# Nanobody variants against L-rhamnose mutarotase

The target is L-rhamnose mutarotase from Actinomycetes.

Target sequence: MVQRYGMLIRLRPERREEYLRLHAAVWPAVERTLREANIRNFSIFLHDDLLFGYYEYVGEDHDADQARIAADPETQRWWKLTDPCQESLSPREGGAWWTPMEEVWHLAPESLVDEEAP

Starting nanobody, numbered sequentially along the chain: EVQLLESGGGEVQPGGSLRLSCAASGFTGTPAFMSWYRQAPGKQREWVSTIRSTGRANYAESVKGRFTISRDNAKNTLYLQMSSLRAEDTAVYYCATSPSWTSFSDESGFKYWGQGTLVTVKP

Predicted starting complex, target first:
């Protein structure tokens, strides 16, 4: 079953140019790690100083796949470049980095594999 | 099976120091976040500090400048160096982890927790 994730983080205004430059050419090893961790349709949108991330997860163990992403050395090097550009919306309990969002509605895609059997 | 085991608690005088450890096992990788929480008798559990796999750390205001969080990703081990301890730091300290960089839970929702280690700062 496809799981959908929406999340928010702040873009530091003084780092906007660097953030956009980085995301114009995301490292192939980072992209490969995401795909191998069953991440699909990952987009990051920007409005003012807010970044909205959205991705779909098609794997069986999201926790294990997320831990694999976090263990990847190239991804850790990538995050050392992107993290200084970003700032949590709320330094609340737990120290959350991206703020998770509640999905309030979803229109299912029309597909032969997603349809009920006739 | 993911397991977290804290150690290093004990009794200490005010102004003293302790170093807590938390060994995490059962991960196929390394958790994206590792955190310390604490709970004093009769109080709600409160967040102390969180560290990311990148080494970036955040602290509750009550412990900034006195506590230092660190982690060893190769051993999946979390540490808390506590100094300038005060009576109000007396609590059971819990290790918690979240595997996800993007789906970590709200303030109450780290998925994996240890059993805790007691720190007592004598009055």

All structures and binding outcomes described here are predicted by computation, and none has been measured.

## CDR3 and the helix at target D63

Variant 1 makes the substitution P99→F in CDR3 of the starting nanobody, and computed binding goes up sharply. The proline lies against target D63, whereas the phenylalanine reaches A67, a turn further along the same helix. Alanine's small side chain plausibly leaves room for a ring to settle on a nonpolar surface.

The pose also shifts. Binder S53 and T54 gain hydrogen bonds to target Q76 and D83, respectively, while binder T30 loses its hold on the helix, so the benefit may extend beyond the ring itself. This variant becomes the template, the best design so far, on which new variants are built and against which they are judged.

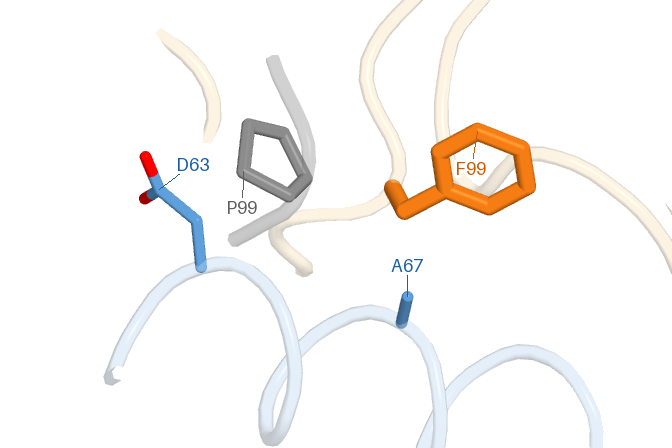
P99→F beside target D63 and A67, with the old side chain in gray, the new one in orange and target residues in blue. These views use one predicted model apiece and draw its polar contacts as dashes; the description keeps to bonds found in a majority of the models.

## CDR2, CDR3 and the surface around target D83 and W97

Variant 2 carries R56→E in CDR2, and computed binding goes down. The arginine donates hydrogen bonds to the backbone of target D83 and Q86 and forms a salt bridge with target E87, although it sits near the like charge of target R12. Glutamate pairs with R12 and still touches target W97, but gives up the other bonds. One favorable charge pair probably cannot offset that loss in a patch with acidic residues of its own.

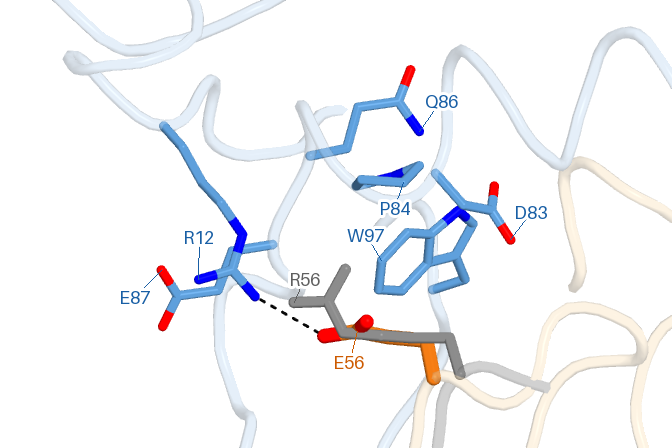
R56→E among target R12, D83, Q86, E87 and W97.

Variant 3 combines R52→N and Y59→D in CDR2 with T102→I in CDR3. Computed binding falls. At binder position 52, a salt bridge to target D83 becomes a hydrogen bond, and position 59 loses its faint contact with target P91 and R92. Binder I102 keeps the threonine's contacts with target M7 and W98 and adds target Y55. Elsewhere, the salt bridge between binder E61 and target R92 disappears. The decline cannot be assigned to any one substitution.

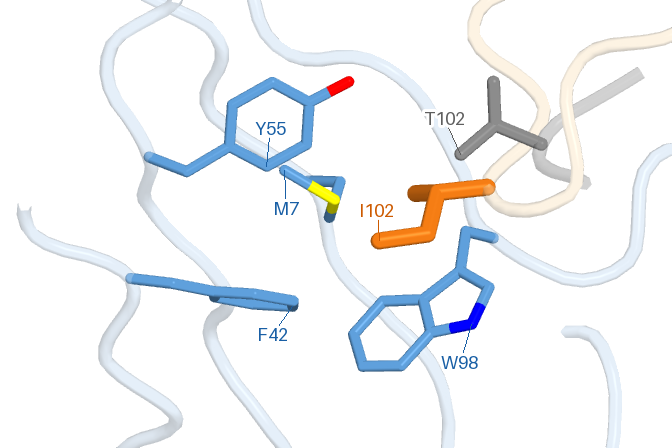
T102→I with target M7, F42, Y55 and W98.

With R52→W alone, in variant 4, computed binding drops steeply. The arginine lies against target D83 and W97 and pairs with the charge of D83. The tryptophan variant has no reliably predicted placement, so its contacts cannot be read. A broad, rigid ring may be harder to accommodate here than a flexible chain.

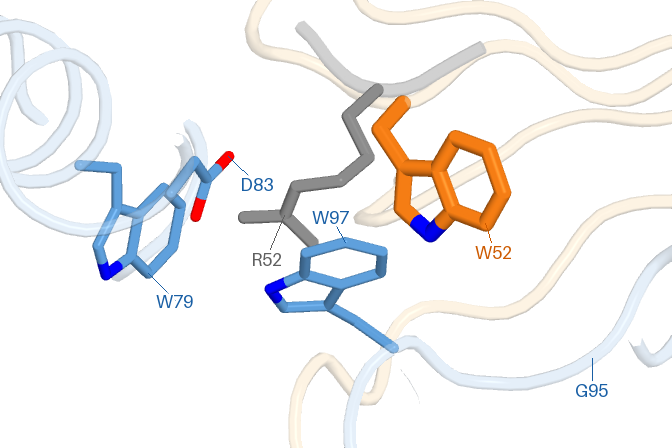
R52→W near target W79, D83, G95 and W97.

Variant 5 changes CDR3 through W101→Y, S103→R and S105→T, and computed binding goes far down. In the template, W101 nestles among target F42, I69, W79 and W98 and forms a hydrogen bond with target Q66. Binder S105 touches target G95, while S103 has no consistent partner. The new complex is too uncertain to interpret. Shrinking the well-packed tryptophan is a plausible cause, but the other substitutions may contribute.

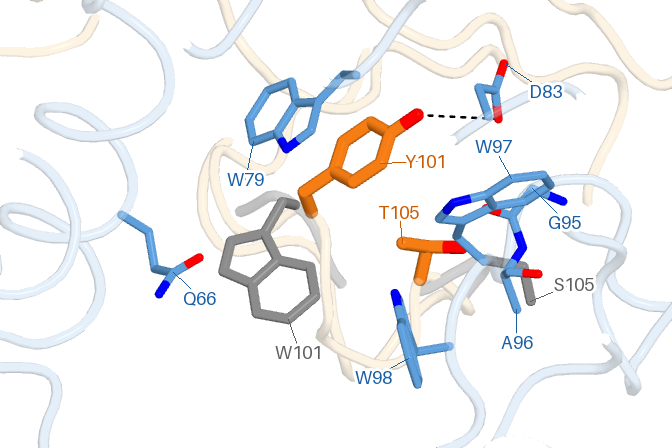
W101→Y and S105→T with target Q66, W79, G95, W97 and W98.

Variant 6 introduces S53→V in CDR2. Computed binding goes up. Serine offers a hydrogen bond to target Q76, whereas valine rests against Q76 and the target tryptophans W79 and W97. A compact nonpolar group appears to suit this aromatic surface better than a hydroxyl does. Binder T30 also recovers its backbone hydrogen bond with target A67 and its contacts with A70 and A71, though the salt bridge from binder E61 to target R92 is lost. The template now carries F99 and V53.

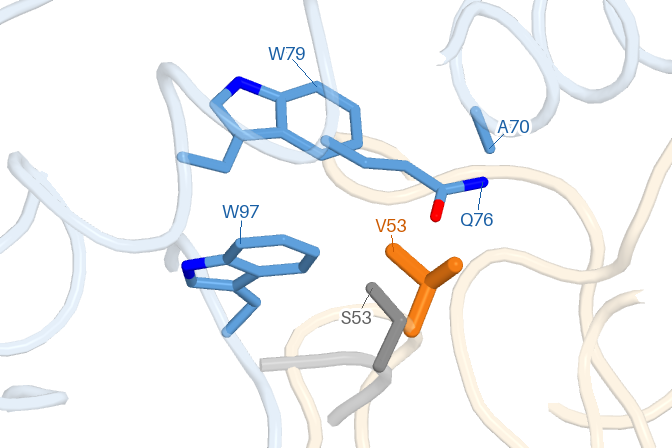
S53→V beside target A70, Q76, W79 and W97.

Variant 7 alters the neighboring residue with T54→R, and computed binding falls a long way. The threonine fits against target W79, D83 and W97 and forms a hydrogen bond to D83. With arginine, the prediction gives no dependable arrangement of the two proteins. Although a positive charge could complement D83, the site probably lacks room for so long a side chain.

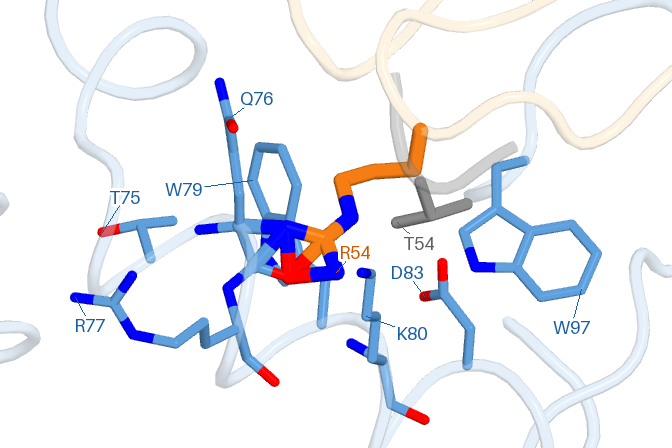
T54→R with target Q76, W79, K80, D83 and W97.

In variant 8, R52→L leaves computed binding about level, and the template is kept. Leucine only grazes target D83 and W97, giving up the arginine's salt bridge to D83 and its hydrogen bond to target S88. Binder T54 also loses its hydrogen bond to D83. New contacts may compensate: T54 meets target K80, binder T102 meets target P100, and binder W101 forms a backbone hydrogen bond with target W98. The salt bridge therefore seems dispensable in this setting.

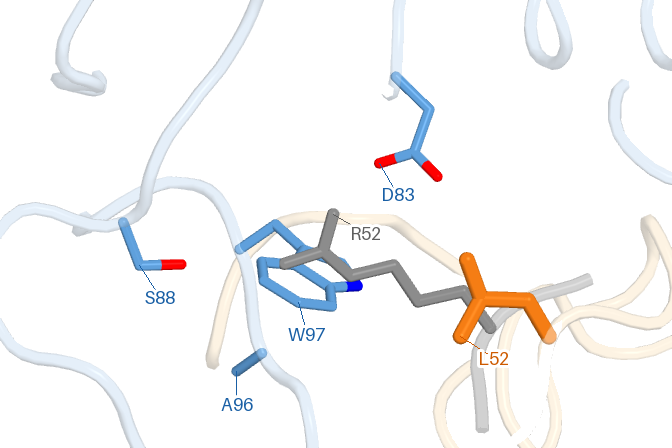
R52→L near target D83, S88, A96 and W97.

Variant 9 makes V53→F, which sends computed binding sharply down. Where valine contacts target Q76, W79 and W97, the larger phenylalanine keeps only W79. Binder T30 again loses its contacts with target A67, A70 and A71. The ring may prop the surfaces apart, which suggests that size matters at position 53 as well as nonpolar character.

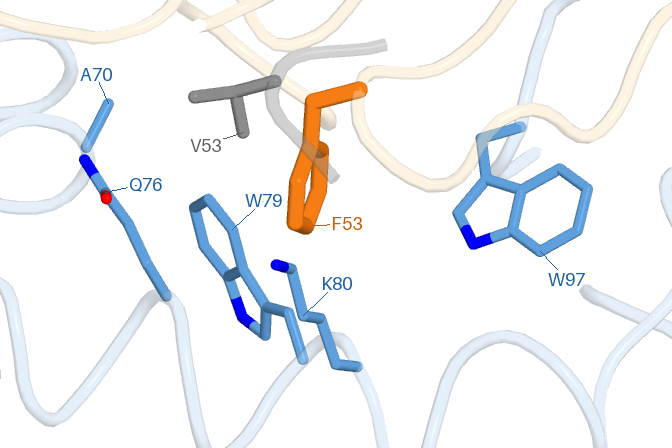
V53→F among target A70, Q76, W79, K80 and W97.

## The three CDRs across the target's helices and loops

Variant 10 has a substitution in each CDR: P31→F, R56→T and F104→Y. Computed binding rises. Binder F31 brushes target A70, where the proline has no lasting contact. T56 replaces the arginine's network of salt bridges and backbone bonds with a hydrogen bond to target D83 and packing against target W97. Y104 lies on target P100, as the phenylalanine does.

The pose shifts as well, bringing binder W47 against target R92 and binder T54 against target K80. No substitution can be credited separately, and all three pass into the template.

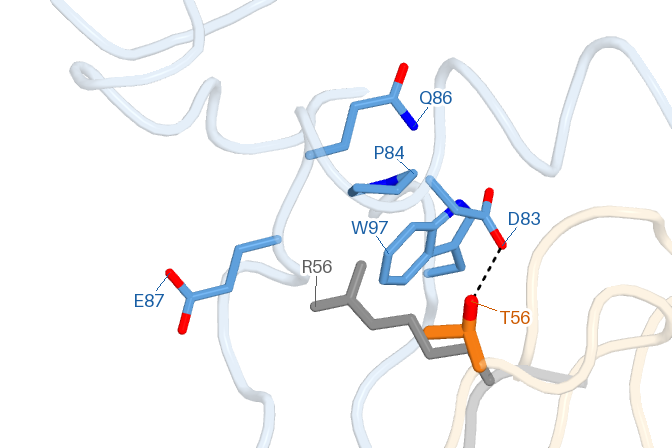
R56→T with target D83, P84, Q86, E87 and W97.

Variant 11 applies R52→I to this template, and computed binding goes down by a wide margin. Isoleucine keeps the contact with target W97 but loses the salt bridge to D83. The binder moves, and its W101 leaves target Y55 for target W97 and W98. Because leucine is tolerated on the earlier template, lost charge alone is an incomplete explanation. Isoleucine's branching close to the backbone, or the changed surroundings, may account for the difference.

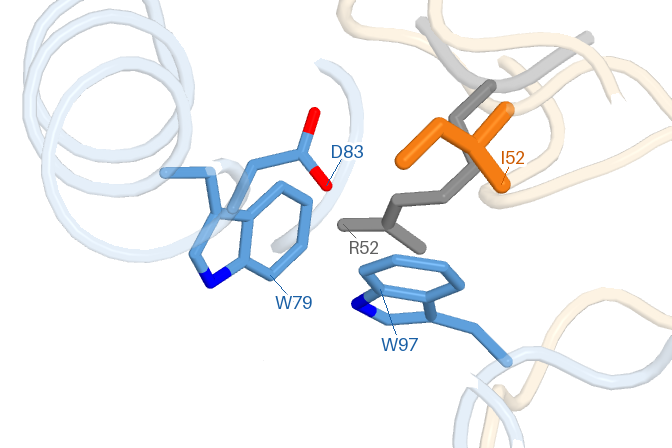
R52→I beside target W79, D83 and W97.

With T56→F, in variant 12, computed binding is essentially unchanged. Phenylalanine retains the contact with target W97 but cannot form the threonine's hydrogen bond to target D83, while binder A32 gains a contact with target W79. Packing may make up for the missing bond. The template keeps T56.

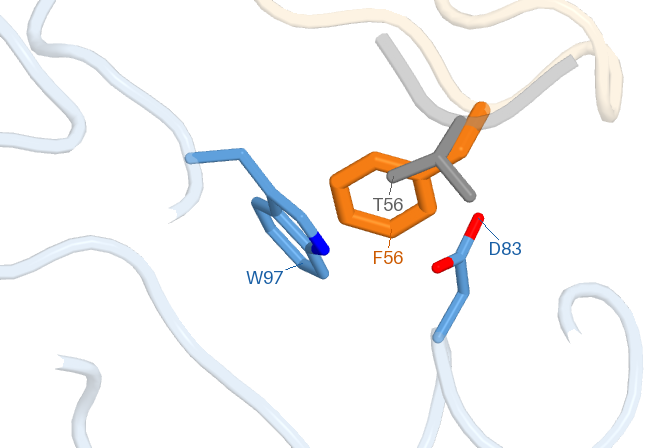
T56→F next to target D83 and W97.

Variant 13 brings together F31→M, R52→W and S103→F, and computed binding declines. Methionine, like phenylalanine, only skims target A70. Binder W52 lies against target D83 and W97 without a salt bridge. Where S103 lightly touches target A96 and W97, F103 packs among target Y5, M7, Y55 and P100. Meanwhile, binder T56 loses its hydrogen bond to D83, and binder W101 parts from Y55. Variant 4 makes W52 a likely liability, and the separate effect of F103 remains unknown.

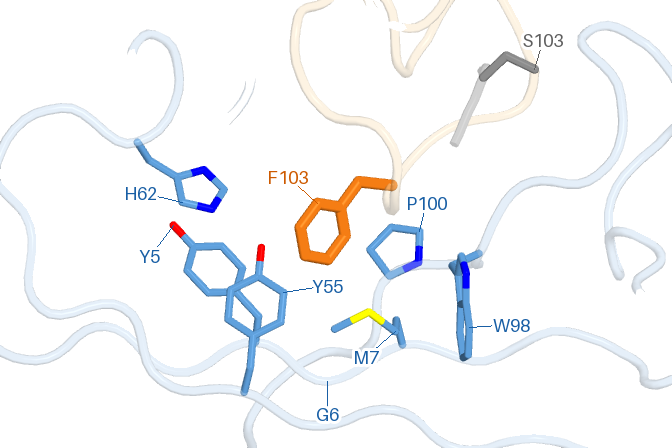
S103→F near target Y5, M7, Y55 and P100, with the old binder laid onto the new pose.

Variant 14 changes only S103→Y. Computed binding holds roughly steady, and the serine stays in the template. Tyrosine turns a glancing contact with target A96 and W97 into firmer packing on A96, without engaging the nonpolar cluster that F103 reaches. The position seems able to hold a ring while gaining little from it.

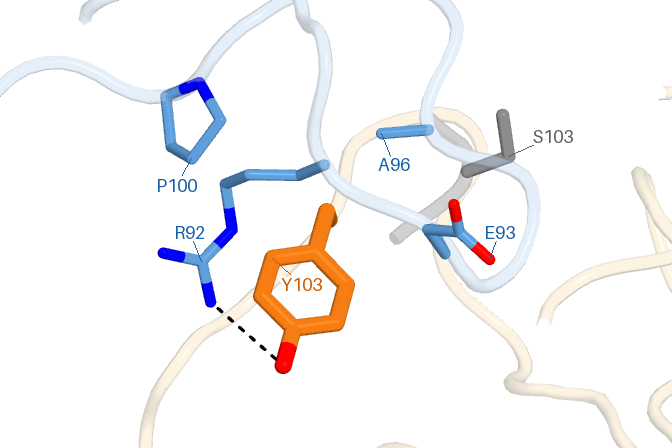
S103→Y near target R92, E93, A96 and P100, with the old binder superimposed on the new pose.

Variant 15 places G29→K in CDR1, and computed binding goes down. Glycine lies at the fringe of target A67 and A71, and lysine keeps only a slight contact with A67. Binder T30 loses target A71, binder W101 loses target Y55, and binder S105 loses target G94. The lysine finds no charged partner, and replacing a flexible glycine may disturb how the loop sits.

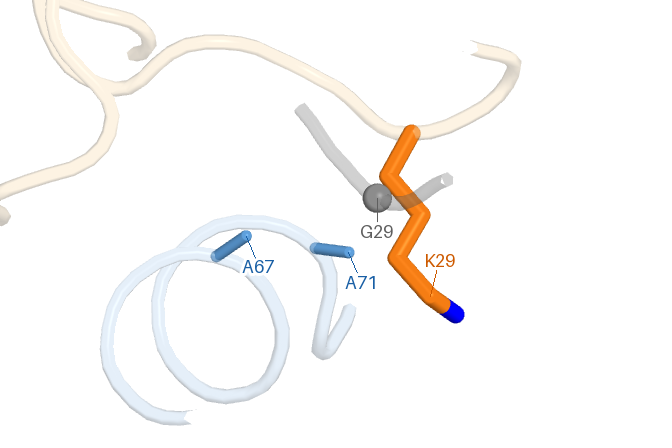
G29→K beside target A67 and A71.

## The whole interface

The best design overall is variant 10, which differs from the start by P31→F, S53→V, R56→T, P99→F and F104→Y. Its computed binding is far above that of the starting nanobody, and its interface is predicted with confidence.

Final sequence: EVQLLESGGGEVQPGGSLRLSCAASGFTGTFAFMSWYRQAPGKQREWVSTIRVTGTANYAESVKGRFTISRDNAKNTLYLQMSSLRAEDTAVYYCATSFSWTSYSDESGFKYWGQGTLVTVKP

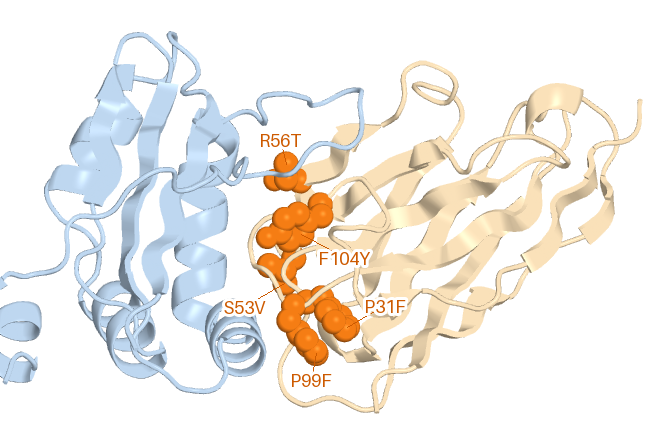
The final complex, with the target in pale blue, the binder in pale orange and side chains that differ from the start as orange spheres.

The predictions favor aromatic anchors in CDR3. Binder F99 covers target D63 and A67, while binder W101 sits among target M7, F42, Y55, Q66 and W79. In CDR2, they favor compact side chains: valine at 53 against target Q76 and W79, and threonine at 54 bonded to target D83. Arginine at 52 spans target D83 and W97, and only leucine matches it, on an earlier template. Around this core, binder T30 touches target A70 and A71, binder W47 meets the target loop from R92 to G94, and binder K111 and E61 pair with target D83 and R92, respectively.

Binder position 56 accepts threonine or phenylalanine, and 103 accepts serine or tyrosine. The predictions disfavor bulky residues at 53 and 54, tryptophan or isoleucine at 52, glutamate at 56 and lysine at 29. Replacing W101 also looks risky, although that evidence comes only from combined substitutions.